Tuning a nanobody against an AraC family regulator

The starting design is a nanobody (VHH) of 117 residues, modelled against a mostly helical surface of an AraC family transcriptional regulator from the Enterobacter cloacae complex.

Target sequence: MQIQAWIKANCASDISMQNLADMAGMSLRNFNRRFKNATDMSPLQYLLTARIELAMNMLQSTNLCIQEIANAVGYQDIAHFNRQFKHKTTVSPGDYRKTVRAKMFSA

Starting nanobody: QVQLVESGGGLVQSGDSLRLSCTASGRTSSIYYVGWYRQAPGKRRELVADIENDGDIYYADSVKGRFTISRDNTKDTVYLQMNSLKPEDTAVYYCNALDEEKVKSYWGKGTQVTVSS

Computed backbone of the complex, before any changes:
Amino acid sequence: MQIQAWIKANCASDISMQNLADMAGMSLRNFNRRFKNATDMSPLQYLLTARIELAMNMLQSTNLCIQEIANAVGYQDIAHFNRQFKHKTTVSPGDYRKTVRAKMFSA
Amino acid sequence: QVQLVESGGGLVQSGDSLRLSCTASGRTSSIYYVGWYRQAPGKRRELVADIENDGDIYYADSVKGRFTISRDNTKDTVYLQMNSLKPEDTAVYYCNALDEEKVKSYWGKGTQVTVSS
């Protein structure tokens, strides 16, 4: 099984790094090392990136509130979602939504 | 499985300094980041600063140049040095950590900082 593809398809679910290592049939330490060598990212970084990319799509395509989107992409803690979103995109989820919708209507 | 205990809060005057500590216990080897948040009465909890396990540091604009976050891995402790304190810095300060293995965040109970004019 390709762990990268699985993460992208299942990023909103309750995932632990131990579960991913078990799926790959190796120890957590070995899994982390091999994953980083293959992707230049830790498995956690890969998961969080996938979640934020899903959130960006939902901010553009839905009218769900920020908390609903955070929950839908796998965050139970809105403070954690907001931190990760800002670290990955440099803007807040609300500002991102305003920007992408303004571009849609001007095109 | 991770417990966070904040300390160092108190009542100070405008212009004073305080140093907050967040000490982690339990399974601390998988902590991805530790962050400081604050919540003033009637306001939402806001991120103040954080430090990742690779050393990357973030500061909110309102505290840049006045606050410094640092880490002592030998004590599993993260510090927030708060200089030039203003009354608007008055809040409960919370420590937050993300466990990389379980992808789960943990919060301390908070420490009160009160800055009088």

Every structure here is a prediction, and every effect on binding is computed from those structures rather than measured. Residues are numbered sequentially along each chain, not by an antibody scheme, and belong to the binder unless marked as the target's.

CDR2 holds target R83 through salt bridges from D50 and E52, while Y58 rests on target H87. In CDR1, Y32 lies against target L44, and Y33 against target H80 and R83. In CDR3, L98 meets target H80, E100 and V103 meet target L44, and S105 hydrogen-bonds to target D77. E101 pairs its backbone with that of target M17. Framework residues contribute too, with Y37 and W107 on target A79 and L47 on target R83. Each variant is built on the best design so far, called the parent sequence, and compared with it.

1. When you put Y58D+E101L into the binder, predicted affinity for the target falls sharply. In the parent sequence, Y58 lies on target H87, and E101 touches target L28 beside its backbone bond to target M17. The edits trade a CDR2 ring for a short acid and a CDR3 acid for a hydrophobic group. The variant has no reliable modelled placement, so neither edit can be singled out.

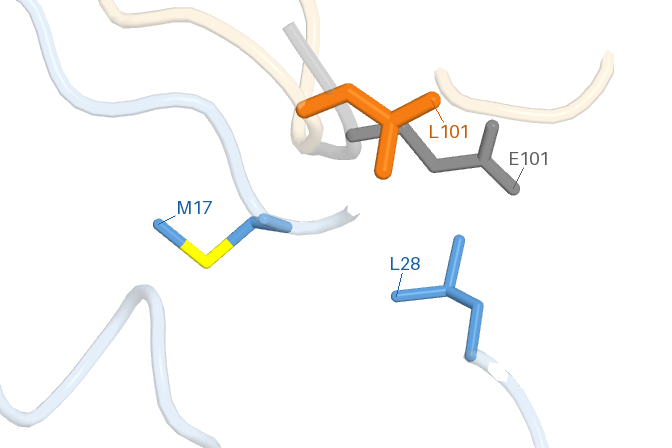
E101L is shown near target M17 and L28, with the old side chain gray, the new one orange and the target's residues blue. In every panel, a dashed line is a polar contact in that particular model; the text counts only contacts that most of the models share.

2. For the Y58T+E100Y variant, binding is predicted to deteriorate greatly. Threonine offers less surface than the tyrosine that covers target H87, and a bulky ring replaces the flexible CDR3 glutamate beside target L44. Either could disturb the fit, but the modelled complex is too uncertain to show new contacts.

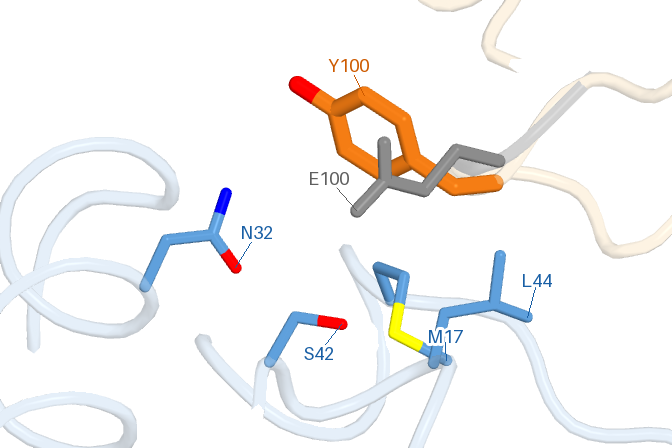
E100Y is laid onto the parent sequence's pose, near target M17, N32, S42 and L44.

3. The thing to know about Y32W+Y33R is that it greatly weakens the predicted interaction. These CDR1 edits enlarge the ring against target L44 and put a positive charge where tyrosine touches target H80 and R83. Crowding and repulsion are both plausible, though no dependable binding geometry emerges to distinguish them.

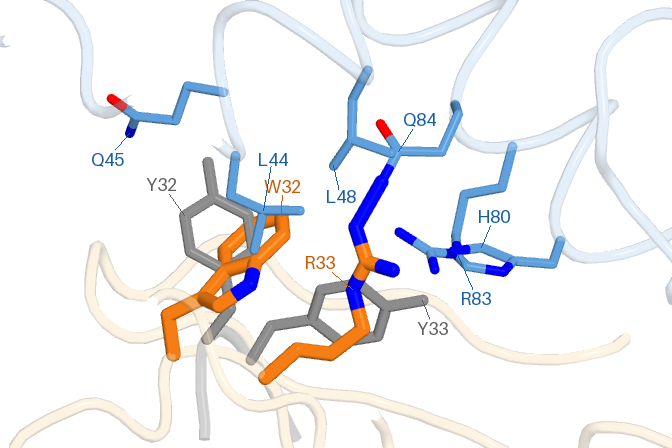
Y32W+Y33R is shown with target L44, Q45, L48, H80, R83 and Q84.

4. Put Y32N+V103I into the binder and computed affinity drops steeply. Both original residues lean on target L44, and V103 also reaches target L47. Asparagine gives up the aromatic surface, while isoleucine adds bulk to what may be a snug fit. Where the variant would sit is unclear, so both explanations remain guesses.

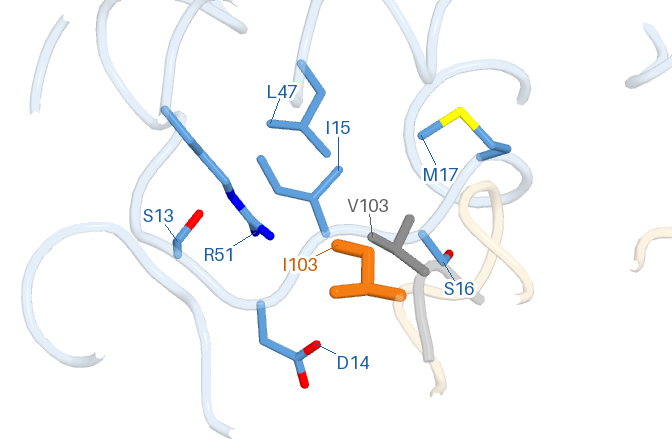
V103I is overlaid on the parent sequence's pose, among target residues including I15, M17, L47 and R51.

5. For the Y58M variant, modelled binding deteriorates. Methionine still touches target H87. Nearby, Y33 gains a hydrogen bond to target H80, E52 gains one to target H87, and D50 settles against target R83. These added contacts do not explain the loss, a reminder that a busier interface need not be a better one.

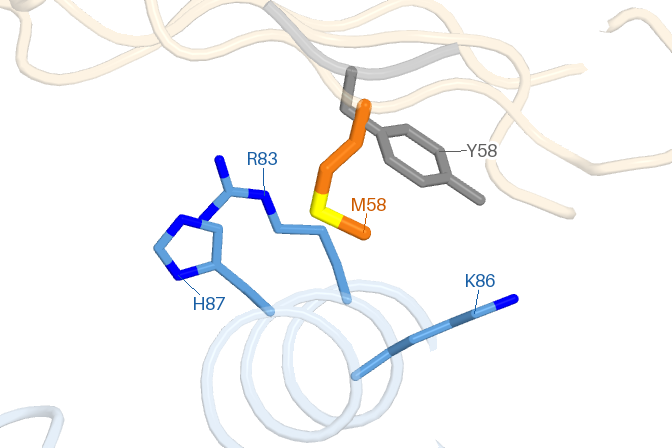
Y58M is shown beside target R83, K86 and H87.

6. What matters about Y32R is that it severely weakens the predicted interaction. A flexible, charged side chain replaces the CDR1 ring on target L44, and the nanobody no longer finds a convincing position. Because this edit stands alone, it suggests that the hydrophobic leucine is better served by tyrosine than by arginine.

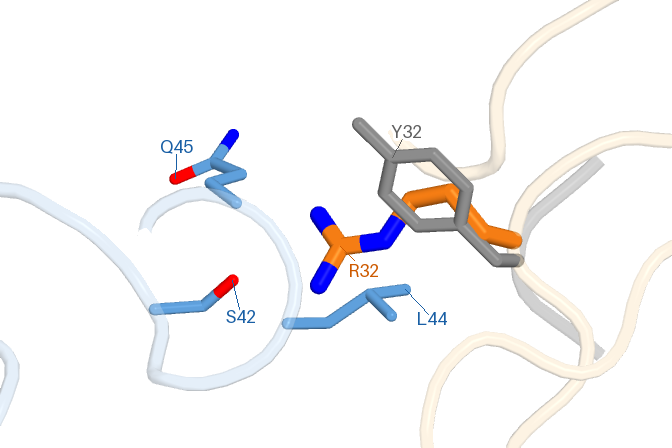
Y32R is superimposed on the parent sequence's pose, near target S42, L44 and Q45.

7. When you put E101Y into the binder, expected affinity falls a long way. E101 bonds to target M17 through its backbone, which tyrosine could do in principle, yet no trustworthy pose results. The ring may fit poorly near target L28, or CDR3 may need the glutamate to keep its shape. The starting design is still the parent sequence.

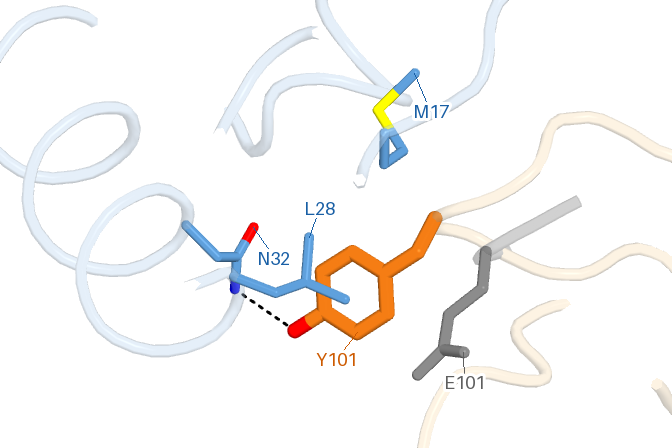
E101Y is shown with target M17, L28 and N32.

8. For the Y58M+S105Y variant, binding is predicted to improve greatly. Where serine hydrogen-bonds to target D77, Y105 spreads across target Q76, D77 and H80 and hydrogen-bonds to that histidine. M58 lies on target R83 instead of H87. Y37 takes over from W107 in bonding to target D77, while Y33 leaves target R83 and L98 leaves target H80. Since Y58M alone is unfavorable, the gain points to S105Y, probably because tyrosine supplies both a broad face and a polar tip. Both edits enter the parent sequence.

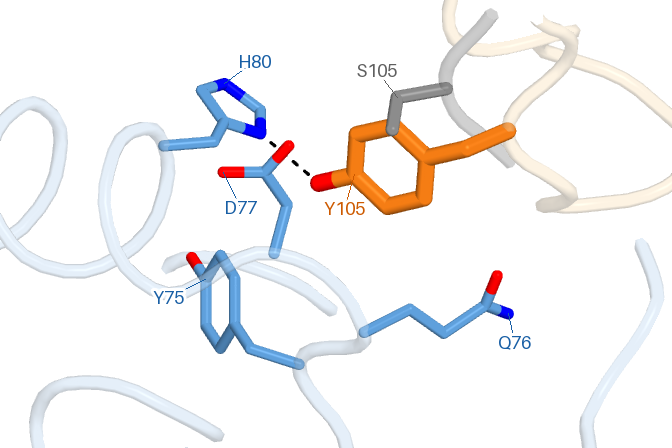
S105Y is shown against target Y75, Q76, D77 and H80.

9. The thing to know about Y33R+K102T is that it strengthens the modelled interaction. R33 keeps the contact with target H80 but brings a positive charge close to target R83. T102 in CDR3, like the lysine before it, only grazes target I15 and S16. Elsewhere, V103 gains contact with target L47 and E52 loses a hydrogen bond to target H80. These mixed shifts offer no clear cause for the gain. Both edits are carried forward.

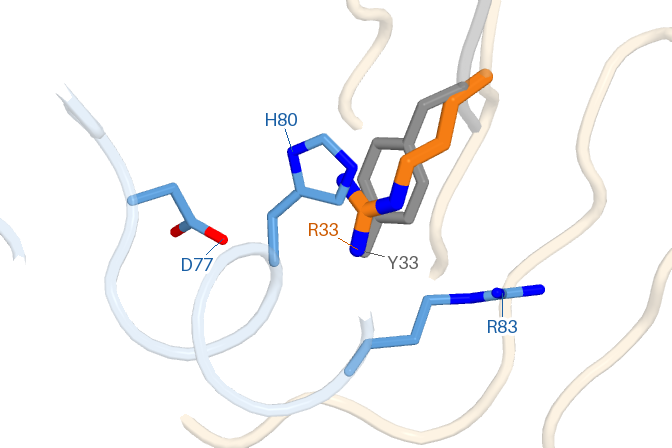
Y33R is shown near target D77, H80 and R83.

10. With Y105Q in the binder, predicted affinity falls. Glutamine still touches and hydrogen-bonds to target H80, but it does not cover target Q76 and D77, and Y37 loses its bond to the latter. The ring's breadth therefore seems to matter beyond the hydrogen bond. The parent sequence keeps Y105.

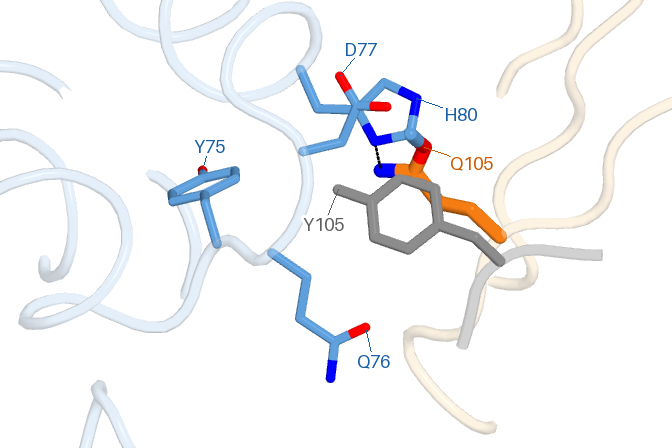
Y105Q is shown with target Y75, Q76, D77 and H80.

11. For the L98Q+E100Q variant, computed binding deteriorates markedly. Position 98 in CDR3 makes only glancing contact before and after. Q100 stays on target L44 but lacks the glutamate's hydrogen bond to target S42. The backbone bond between V103 and target Q76 also goes, as does the contact of Y32 with target Q45. The loop may be seated less well, through either edit or both.

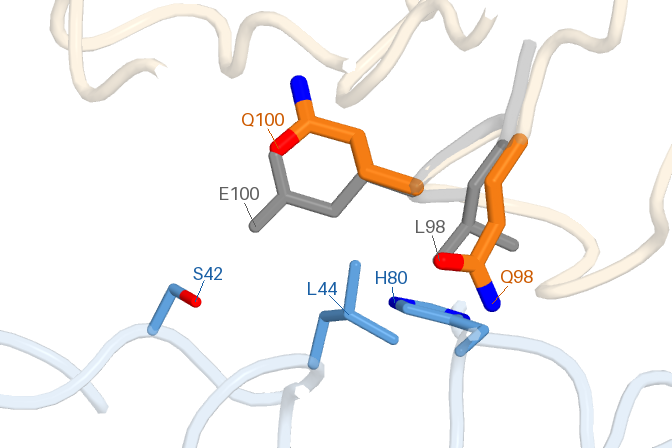
L98Q+E100Q is shown near target S42, L44 and H80.

12. The point about T102S+V103T is that it weakens the predicted interaction. S102 has no lasting target contact. T103 leaves target L44 and L47 and loses the backbone bond with target Q76, instead touching target M17 and hydrogen-bonding to the backbone of target I15. Threonine is about the size of valine but polar, so it may suit the leucines less well, although T102S could share the cost.

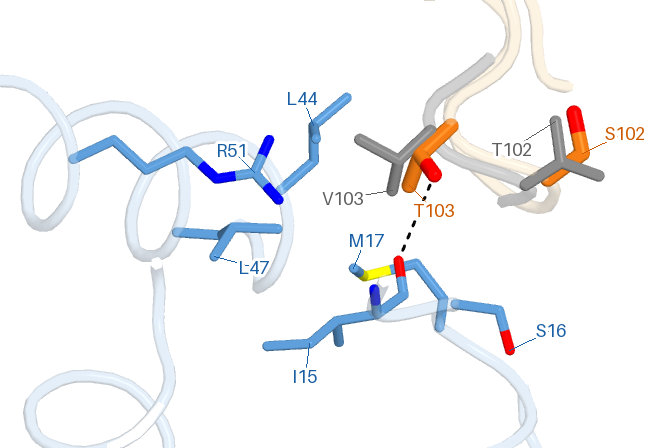
T102S+V103T is shown with target I15, S16, M17, L44, L47 and R51.

13. When you put R33E into the binder, predicted affinity rises. Position 33 gives up its contact with target H80 and forms a salt bridge with target R83, joining D50 and E52. M58 extends onto target K86 and H87, although D56 loses its own bridge to target R83 and Y37 moves from target D77 to H80. Turning repulsion into attraction is the likely benefit. E33 joins the parent sequence.

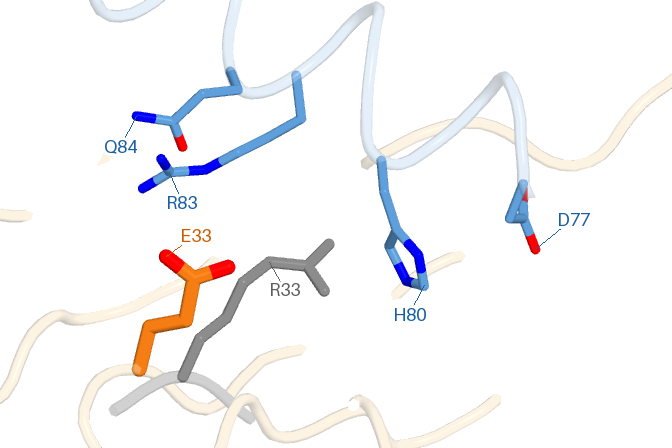
R33E is shown beside target D77, H80, R83 and Q84.

14. For the E33D+K104Y variant, binding is expected to deteriorate greatly. Aspartate keeps the charge but is one methylene shorter, and it scarcely reaches target R83, so the salt bridge disappears. Reach is a plausible explanation. Position 104 has no stable target contact in either form, but an indirect effect on CDR3 cannot be excluded.

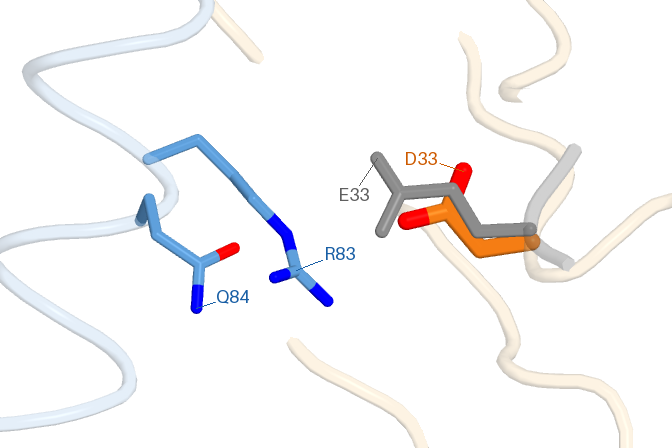
E33D is shown with target R83 and Q84.

15. The thing to know about Y32F+D50T is that it weakens the computed interaction. F32 lacks the hydroxyl but preserves the contacts with target L44 and Q45. T50 still touches target R83, with a neutral hydrogen bond in place of the salt bridge. The lost charge pairing seems the likelier cause, though neither edit is tested alone.

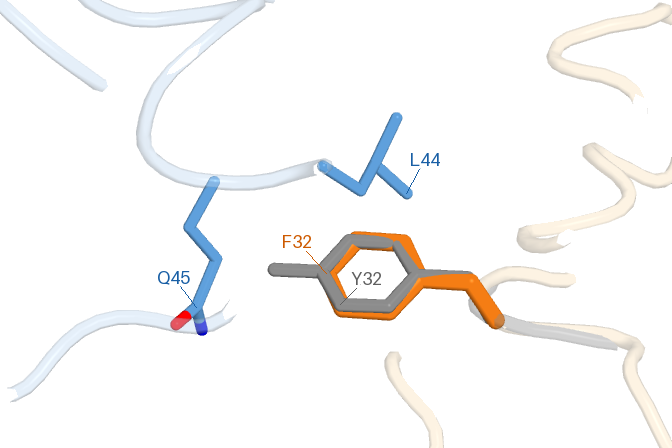
Y32F is shown against target L44 and Q45.

16. Put N53S+M58Y into the binder and modelled affinity falls sharply. Position 53 in CDR2 makes no persistent target contact either way. Methionine spans target R83, K86 and H87, whereas the restored tyrosine touches and hydrogen-bonds to target K86 only. Tyrosine beats methionine in variant 5, so either the preference at 58 depends on the surrounding edits or N53S carries a cost of its own.

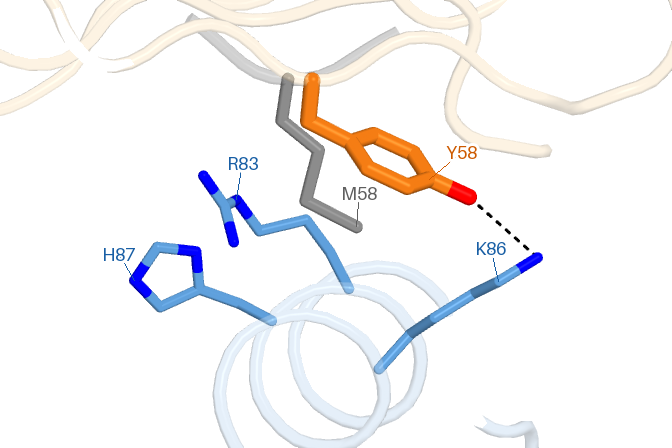
M58Y is shown near target R83, K86 and H87.

17. For the N96Y+E101V variant, predicted binding deteriorates severely. Y96 in CDR3 still lies on target H80 but loses the asparagine's hydrogen bond to it. V101 retains both the backbone bond to target M17 and the contact with target L28. The missing bond at 96 may matter, and so may the missing charge at 101, since every variant that replaces E101 fares much worse.

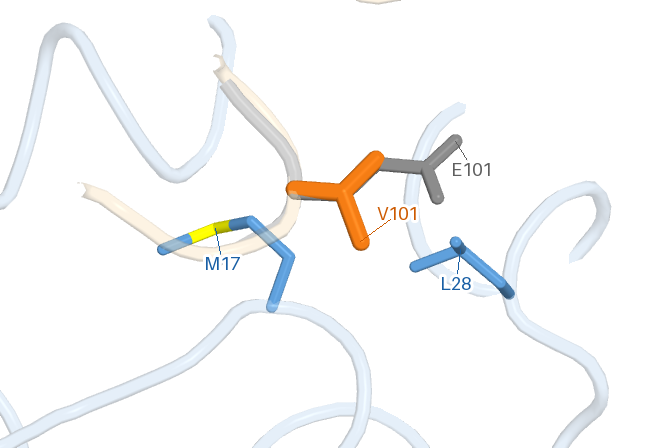
E101V is shown with target M17 and L28.

The best design overall is variant 13, which carries Y33E+Y58M+K102T+S105Y relative to the start. Its predicted binding is far better than that of the starting design, and its interface is modelled with confidence.

Final nanobody: QVQLVESGGGLVQSGDSLRLSCTASGRTSSIYEVGWYRQAPGKRRELVADIENDGDIMYADSVKGRFTISRDNTKDTVYLQMNSLKPEDTAVYYCNALDEETVKYYWGKGTQVTVSS

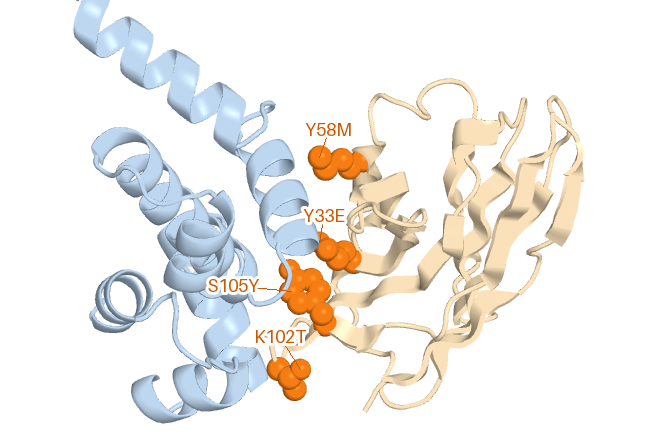
The whole final complex is shown with the target pale blue, the binder pale orange and the side chains that differ from the start as orange spheres.

Against this target, the predictions favor a cluster of acids around target R83, supplied by E33, D50 and E52, with the length of glutamate apparently useful at 33. Beside them, flexible M58 covers target R83, K86 and H87, though it is unfavorable as a lone edit to the starting design. D56 hydrogen-bonds to target H87, and framework D61 forms a salt bridge with target K86. Around target H80, the models favor aromatic surface with a hydrogen-bonding partner: Y105, the best-supported gain, sits there with Y37, W107 and N96. Target L44 and its neighbors appear best matched by tyrosine at 32, glutamate at 100 and a small hydrophobic valine at 103, while E101 holds the edge at target M17 and L28.

Single edits argue against arginine at 32, tyrosine at 101, glutamine at 105, and arginine in place of glutamate at 33. Paired edits suggest, less firmly, that you should avoid shortening E33, neutralizing D50 or E100, making V103 polar or replacing N96 with a bulky ring.